Target, an RNA-binding S4 domain-containing protein from a Pseudomonadota bacterium: MIKERWLLNLDEKKLTVEVLTDYLTNAGTIKLNGEVIKAWEGSIWSGLPEPFEIAGHPAILTRRSLALNRHDLLIDGEKVSKKR

Starting antibody Fv, with each chain numbered sequentially: VH: EVQLVESGPALVKPTQTLTLTCSFSGFSLSTKEIYISWIRQPPGKALEWLALIEITGPPAYITYSSSLKTRLTISKDTSKSQVVLTMTNMDPVDTATYYCARSIYTERSYPYDFDLWGRGTLVTVSS VL: QPVLTQPPSASGTPGQRVTISCSGSSSIFRLSPVSWYQQVPGTAPKLLIYGKNYRASGVPDRFSGSKSATSASLAISGLQSEDEADYYCAAVDFVGTNDLVFGGGTKLTVL

The two are predicted to dock like this:
Amino acid sequence: MIKERWLLNLDEKKLTVEVLTDYLTNAGTIKLNGEVIKAWEGSIWSGLPEPFEIAGHPAILTRRSLALNRHDLLIDGEKVSKKR
Amino acid sequence: EVQLVESGPALVKPTQTLTLTCSFSGFSLSTKEIYISWIRQPPGKALEWLALIEITGPPAYITYSSSLKTRLTISKDTSKSQVVLTMTNMDPVDTATYYCARSIYTERSYPYDFDLWGRGTLVTVSS
Amino acid sequence: QPVLTQPPSASGTPGQRVTISCSGSSSIFRLSPVSWYQQVPGTAPKLLIYGKNYRASGVPDRFSGSKSATSASLAISGLQSEDEADYYCAAVDFVGTNDLVFGGGTKLTVL
């Protein structure tokens, strides 16, 4: 299981987004402030969810590395910094 | 000196398989995720993305153009500092300049931001 | 019908500000970064704008990008003769093919 976290400031609110993925099954979940907002079952073709929303903003999770099952989070078509 | 150099045949007959090599030099593979894409451009026409491969570490992350994926294979040999693209069943409409291009992972970029391009190699498919 | 549409040409005189548009589905511009490339005839493309409208290294600050829900624009202020080139936008069609897609290109002429 691999855990990734983003700290966001959207509409003047601090939000924590956590992504938990299983590199063996490619399944995962996304939590917003500790609550699950998205989950997907993995497949050999895709380990990524369909586009979703974070606090009403359009969002997508993209893969950047297969070896570490690492992702980028894009919100409103812009990459979010992981380091906060 | 940081560079990418494409090599391959200038002329290919219809139905033949094209093999292109991107030789890269002057940058380290040990620090951040690095990607090589192939992009082509028919004479006087727009750019078309073909494929992407992560060249840092195994296994390689690979993506293909959805319309061409049955004809494309991309691979790497980091011991030779090379990325190879193979494209089967060439046709005169595939006549183009073929580029390889690099993307480096940063806090600001994603795998499709090509900050370094080779000079390109013209491939003509005879009629 | 192209996924990203650019005007085939644009023009301006030295010192003017010109804009080049890139339009397409709102699903693209709401989900994907837009990058911009300059291609001087006979040379490889060069990255100008990427991500949150960042300029690539060595790109003058007279180049800037913007994006709305339905389009993106490249602006060039203080137009110079060396800006005469082809310009391409690029984005990922995450909802459709999941491919990186280039616009058709805009030939900028400096009069």

All structures, and all verdicts on whether a change strengthened, weakened or maintained binding, were computed rather than measured.

## Variant 1: light-chain 32 and 94

Changing S to G at light-chain position 32 and F to L at light-chain position 94 weakened the modelled interaction. Light-chain F94 had rested against target I60, T62 and L74, and the smaller leucine no longer reached L74. Position 32 made only marginal contact either way. Lost hydrophobic coverage is a plausible cause, though the changes were not separated.

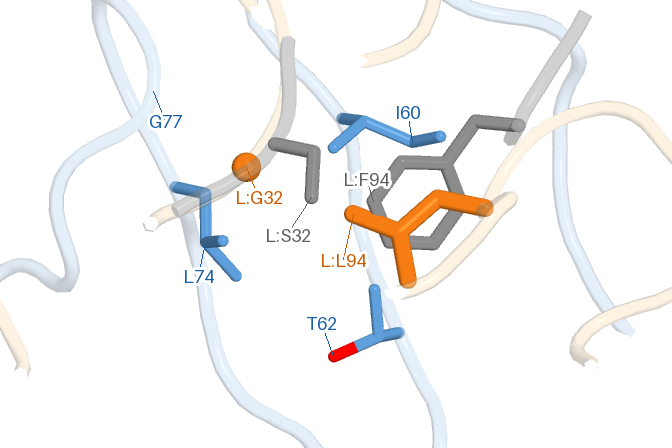
Light-chain S to G at position 32 and F to L at position 94, with old side chains gray, new ones orange, and target I60, T62, L74 and G77 blue. Throughout, dashed lines are the polar contacts of just the one model drawn; the description keeps to bonds found in a majority of the models.

## Variant 2: heavy-chain 108

R to D at heavy-chain position 108 was favored by the calculation, and this variant became the parent. Both residues only grazed target K79, so direct contacts do not explain the gain. Replacing a positive charge with a negative one near that lysine may have improved the electrostatics. Elsewhere, heavy-chain Y61 gained a hydrogen bond to the backbone of target R63.

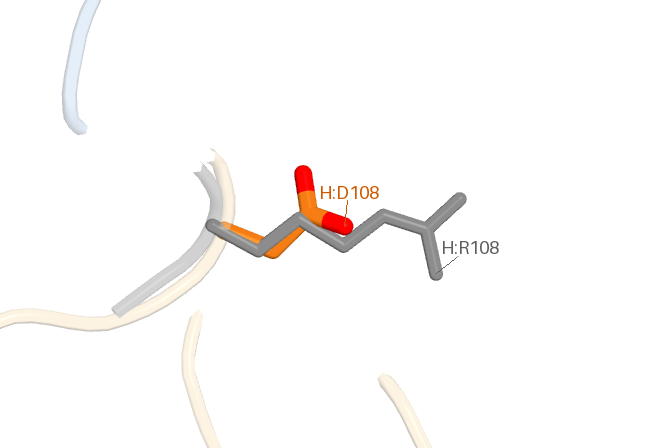
Heavy-chain R to D at position 108, with no target residue near enough to draw.

## Variant 3: heavy-chain 35 and 106

Two heavy-chain changes, Y to S at position 35 and T to N at position 106, were disfavored by the calculation. Heavy-chain Y35 had lain against target R64 and hydrogen-bonded to its backbone, whereas the short serine made no lasting contact. Position 106 kept its backbone hydrogen bond to target K79, so the missing tyrosine seems the likelier cause.

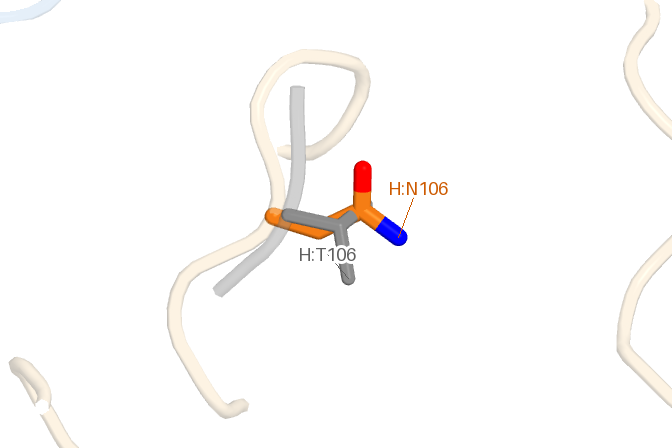
Heavy-chain T to N at position 106, with no target residue within drawing range.

## Variant 4: heavy-chain 111, light-chain 30

With P to K at heavy-chain position 111 and R to A at light-chain position 30, the modelled interaction got stronger, and both changes were carried forward. The proline had leaned on target R64. Lysine, a long hydrogen-bond donor, instead bonded to target T62 and the backbone of target R63. Light-chain A30 retained the arginine's contact with target P58 and its backbone-to-backbone hydrogen bond with target G77. The lysine's new bonds may explain the gain, but neither change was tested alone.

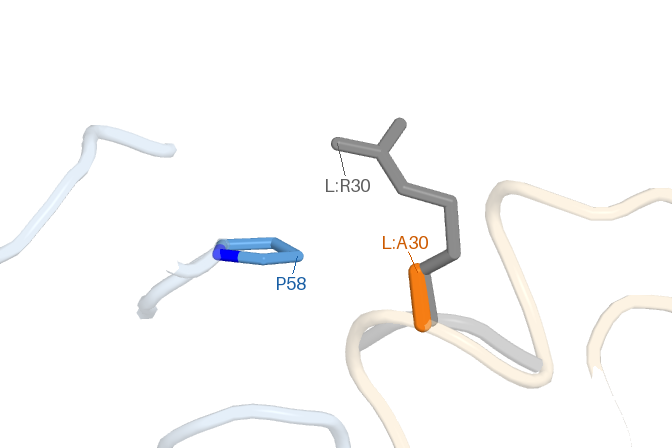
Light-chain R to A at position 30, beside target P58.

## Variant 5: heavy-chain 110

Y to E at heavy-chain position 110 made the modelled interaction much weaker. The tyrosine had only brushed target D72 and K79, while glutamate put a negative charge close to the acidic D72, probably causing repulsion. Neighboring heavy-chain K111 also lost its hydrogen bond to target T62.

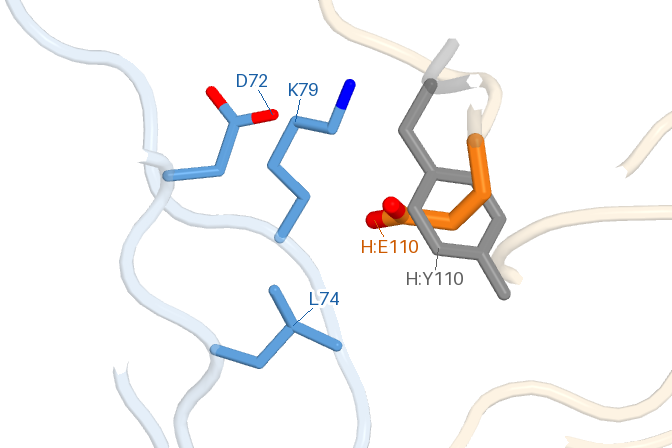
Heavy-chain Y to E at position 110, with target D72, L74 and K79.

## Variant 6: heavy-chain 110, light-chain 94

Y to W at heavy-chain position 110, combined with F to M at light-chain position 94, was strongly disfavored by the calculation. Tryptophan gained contact with target L74, while methionine lost that residue and kept target I60 and T62. Heavy-chain E33 and E54 also lost their contacts with target S65. A flexible methionine may cover this surface less well than an aromatic ring, though either change could have contributed.

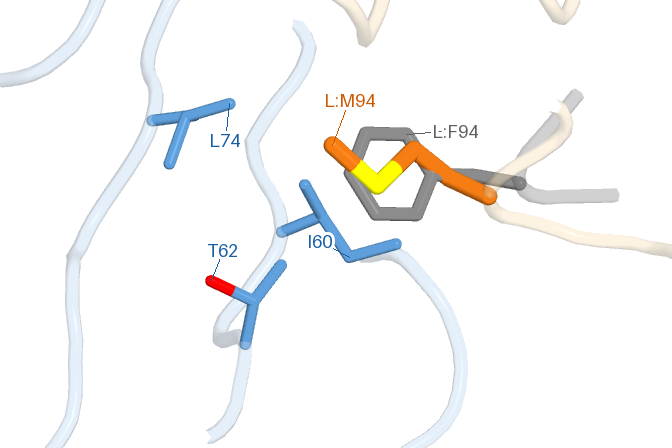
Light-chain F to M at position 94, with target I60, T62 and L74.

## Variant 7: heavy-chain 59, light-chain 30

Changing P to I at heavy-chain position 59 and A back to R at light-chain position 30 gave a weaker modelled interaction. Isoleucine met target L66 as proline had, and arginine preserved the contacts with target P58 and G77. The contacts offer no clear explanation.

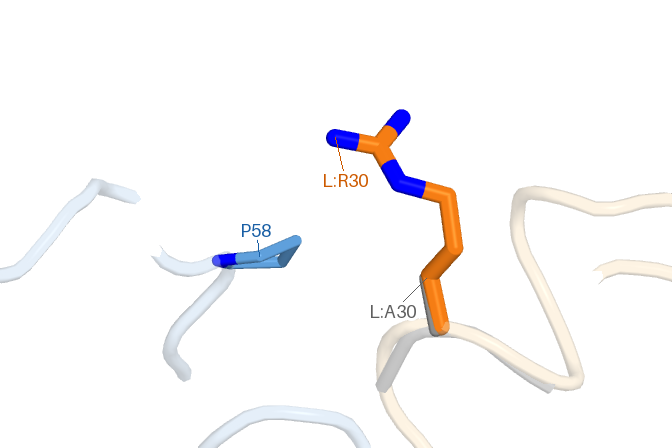
Light-chain A to R at position 30, next to target P58.

## Variant 8: light-chain 31

After L to V at light-chain position 31, the modelled interaction became far weaker. Leucine had spanned a nonpolar patch formed by target P51, P58, A59 and I60. Valine, also hydrophobic but shorter, reached only P58 and I60. This single change suggests that the patch needs reach as well as nonpolar character.

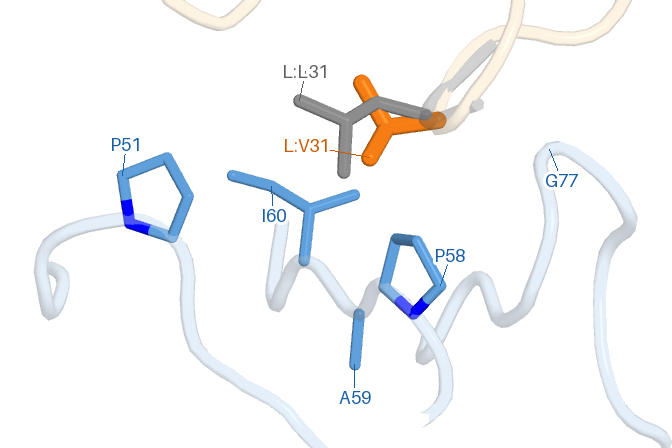
Light-chain L to V at position 31, with target P51, P58, A59, I60 and G77.

## Variant 9: heavy-chain 108, light-chain 31

D to N at heavy-chain position 108 and L to N at light-chain position 31 were together heavily disfavored by the calculation. Of the nonpolar patch, light-chain N31 touched only target I60. Heavy-chain position 108 lost its charge and its faint contact with target K79. Given the valine result, removing the leucine probably mattered, although the lost charge may have added to the cost.

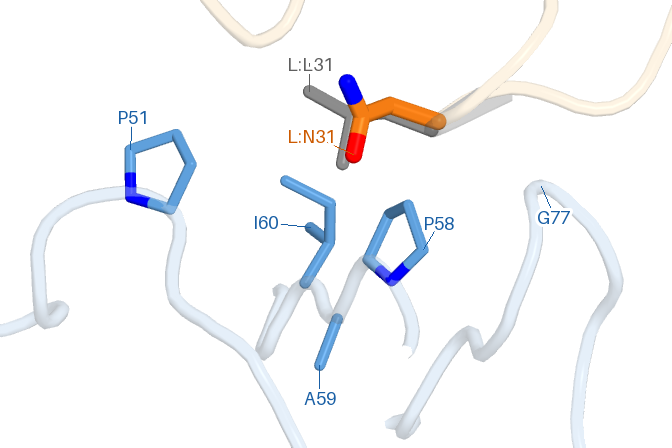
Light-chain L to N at position 31, with target P51, P58, A59, I60 and G77.

## Variant 10: light-chain 30 and 94

In the light chain, A to P at position 30 and F to L at position 94 left the modelled interaction weaker than the parent's. Proline preserved the contacts with target P58 and G77. Leucine held target I60 but lost T62 and L74, and heavy-chain K111 lost its bond to target T62. This again hinted that the phenylalanine ring mattered.

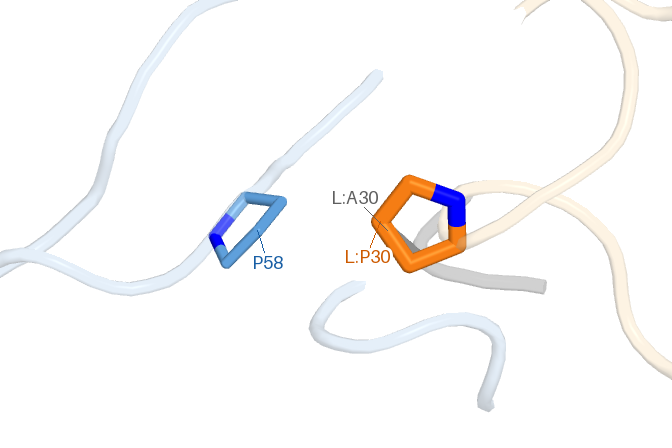
Light-chain A to P at position 30, beside target P58.

## Variant 11: heavy-chain 33 and 105

The heavy-chain pair E to T at position 33 and Y to F at position 105 was disfavored by the calculation. Heavy-chain E33 had formed salt bridges with target R64 and R70, whereas threonine made no stable contact. Phenylalanine stayed against target R64 and K79 but, lacking a hydroxyl, lost the hydrogen bond to R64. Either loss of polar contact could account for the result.

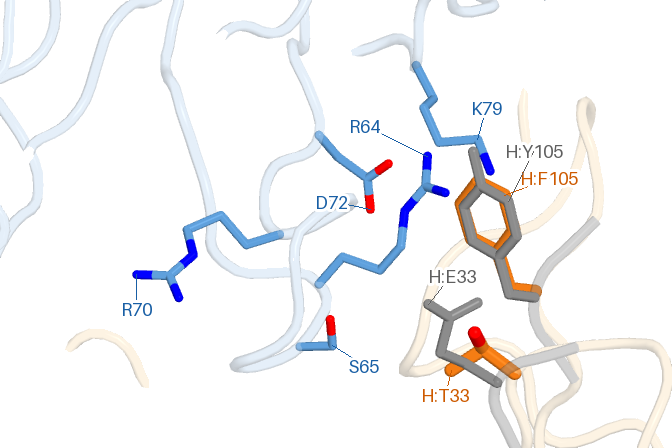
Heavy-chain E to T at position 33 and Y to F at position 105, with target R64, S65, R70, D72 and K79.

## Variant 12: heavy-chain 61, light-chain 29

Y to F at heavy-chain position 61, with F to A at light-chain position 29, weakened the modelled interaction sharply. Heavy-chain F61 kept contact with target R63 and L66 and added S65, while light-chain position 29 hardly met the target before or after. These contacts do not explain so large a drop. Light-chain A30 lost contact with target P58, so the neighboring phenylalanine may have supported the shape of CDR-L1.

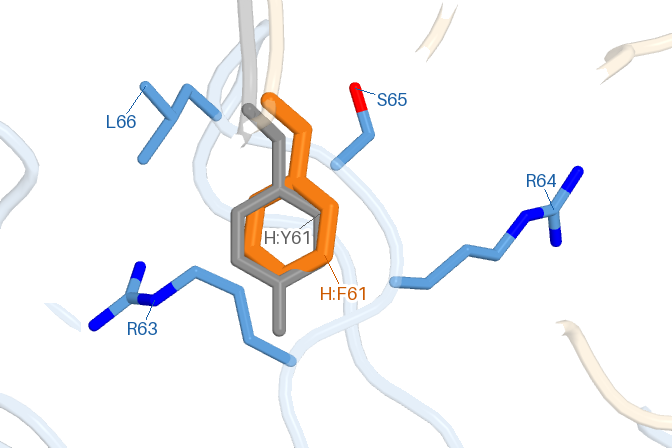
Heavy-chain Y to F at position 61, with target R63, R64, S65 and L66.

## Variant 13: heavy-chain 110, light-chain 29

Pairing Y to F at heavy-chain position 110 with F to Y at light-chain position 29 was disfavored by the calculation. Heavy-chain F110 settled against target T62 and L74, and light-chain Y29 stayed peripheral. However, heavy-chain E33 lost its salt bridge to target R70, and heavy-chain E54 its hydrogen bond to target S65. These mixed shifts leave the cause unclear.

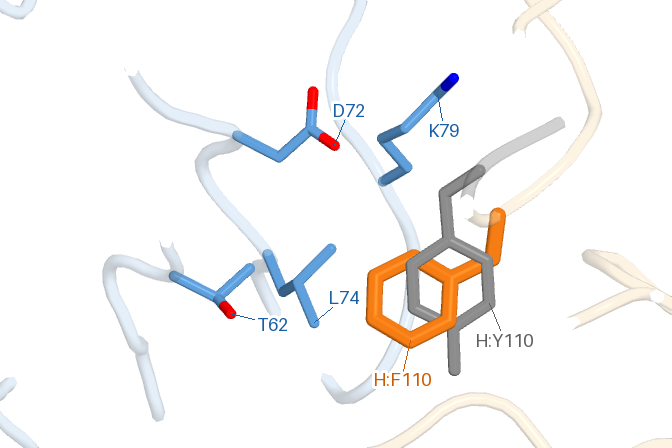
Heavy-chain Y to F at position 110, with target T62, D72, L74 and K79.

## Variant 14: position 33 of both chains

With E to I at heavy-chain position 33 and P to T at light-chain position 33, the modelled interaction got weaker. Isoleucine still touched target R64 but could not form the salt bridges to R64 and R70. Threonine traded the proline's packing against target L74 and G77 for a backbone hydrogen bond with G77. As in variant 11, losing the acid beside target R64 is a reasonable but unisolated explanation.

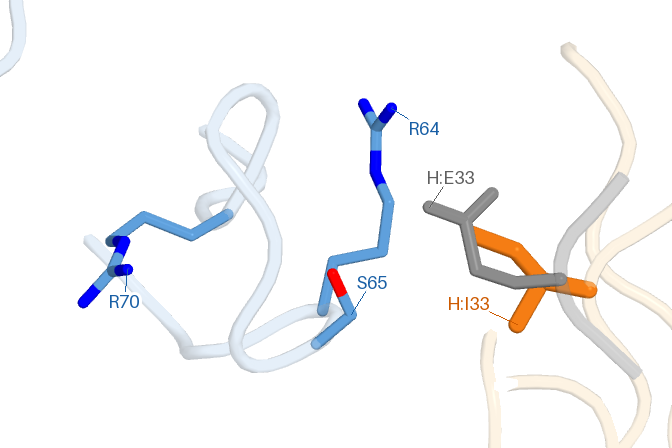
Heavy-chain E to I at position 33, with target R64, S65 and R70.

## Variant 15: heavy-chain 105 and 110

Y to N at heavy-chain position 105 and Y to W at heavy-chain position 110 strengthened the modelled interaction, making this variant the parent. Asparagine, whose amide both donates and accepts hydrogen bonds, kept the bond to target R64 and added bonds to target D72 and K79. Tryptophan lay against target T62 and L74, where tyrosine had made little contact. The links to target R70 and S65 lost in variant 13 were lost here too, so they appear dispensable. The same tryptophan had appeared in the strongly disfavored variant 6, suggesting that its value depends on its companions, here heavy-chain N105 and light-chain F94.

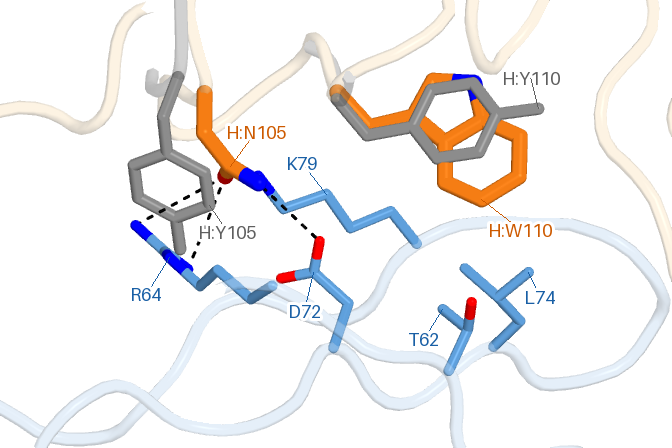
Heavy-chain Y to N at position 105 and Y to W at position 110, with target T62, R64, D72, L74 and K79.

## Variant 16: heavy-chain 107, light-chain 30

E to D at heavy-chain position 107 and A to R at light-chain position 30 left the modelled interaction essentially unchanged, and the parent was retained. Both acids merely skimmed target K79 and S81. Arginine kept the contact with target P58 and the backbone bond with target G77, as every residue tried at light-chain position 30 had when introduced.

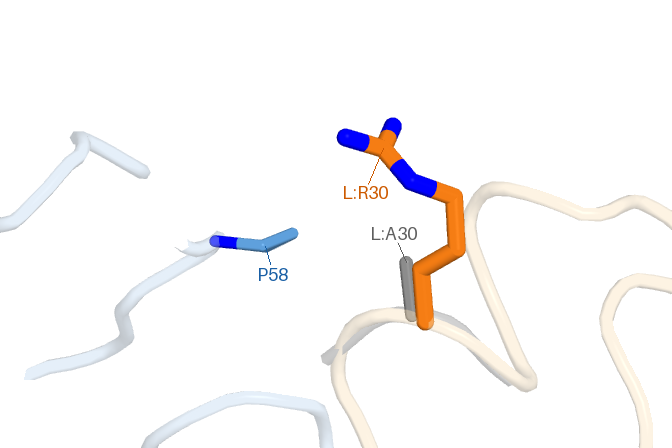
Light-chain A to R at position 30, shown with target P58.

## Final design

Variant 15 was the best overall, with a modelled interaction far stronger than the starting design's and a confidently predicted interface. It carried heavy-chain N105, D108, W110 and K111, and light-chain A30.

Final sequence: VH: EVQLVESGPALVKPTQTLTLTCSFSGFSLSTKEIYISWIRQPPGKALEWLALIEITGPPAYITYSSSLKTRLTISKDTSKSQVVLTMTNMDPVDTATYYCARSINTEDSWKYDFDLWGRGTLVTVSS VL: QPVLTQPPSASGTPGQRVTISCSGSSSIFALSPVSWYQQVPGTAPKLLIYGKNYRASGVPDRFSGSKSATSASLAISGLQSEDEADYYCAAVDFVGTNDLVFGGGTKLTVL

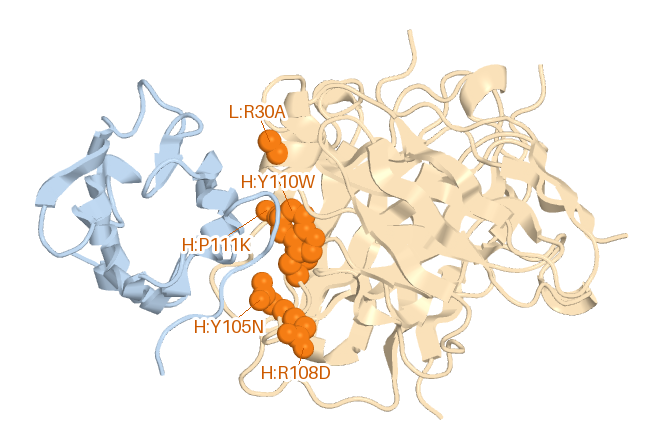
The final complex, with the target pale blue, the binder pale orange, and side chains that differ from the start as orange spheres.

## What the predictions favored

On the light chain, the predictions favored hydrophobic side chains with enough reach: L31 across target P51, P58 and I60, and aromatic F94 across target I60, T62 and L74. Alanine sufficed at light-chain position 30, whose backbone bonded to target G77.

On the heavy chain, they favored polar partners around target R64: acidic E33 for a salt bridge, Y35 for a bond to the target backbone, and N105 linking target R64, D72 and K79. Heavy-chain K111 bonded to target T62 and R63, and heavy-chain W110 covered target T62 and L74, although these two, like N105, were favored only as parts of pairs. At heavy-chain position 108, near target K79, aspartate was preferred to arginine.

The clearest things to avoid, from single changes, were a shorter side chain at light-chain position 31 and an acid at heavy-chain position 110 beside target D72. Paired changes also argued, less directly, against a polar residue at light-chain position 31 and against replacing light-chain F29 or F94, or heavy-chain E33 or Y35.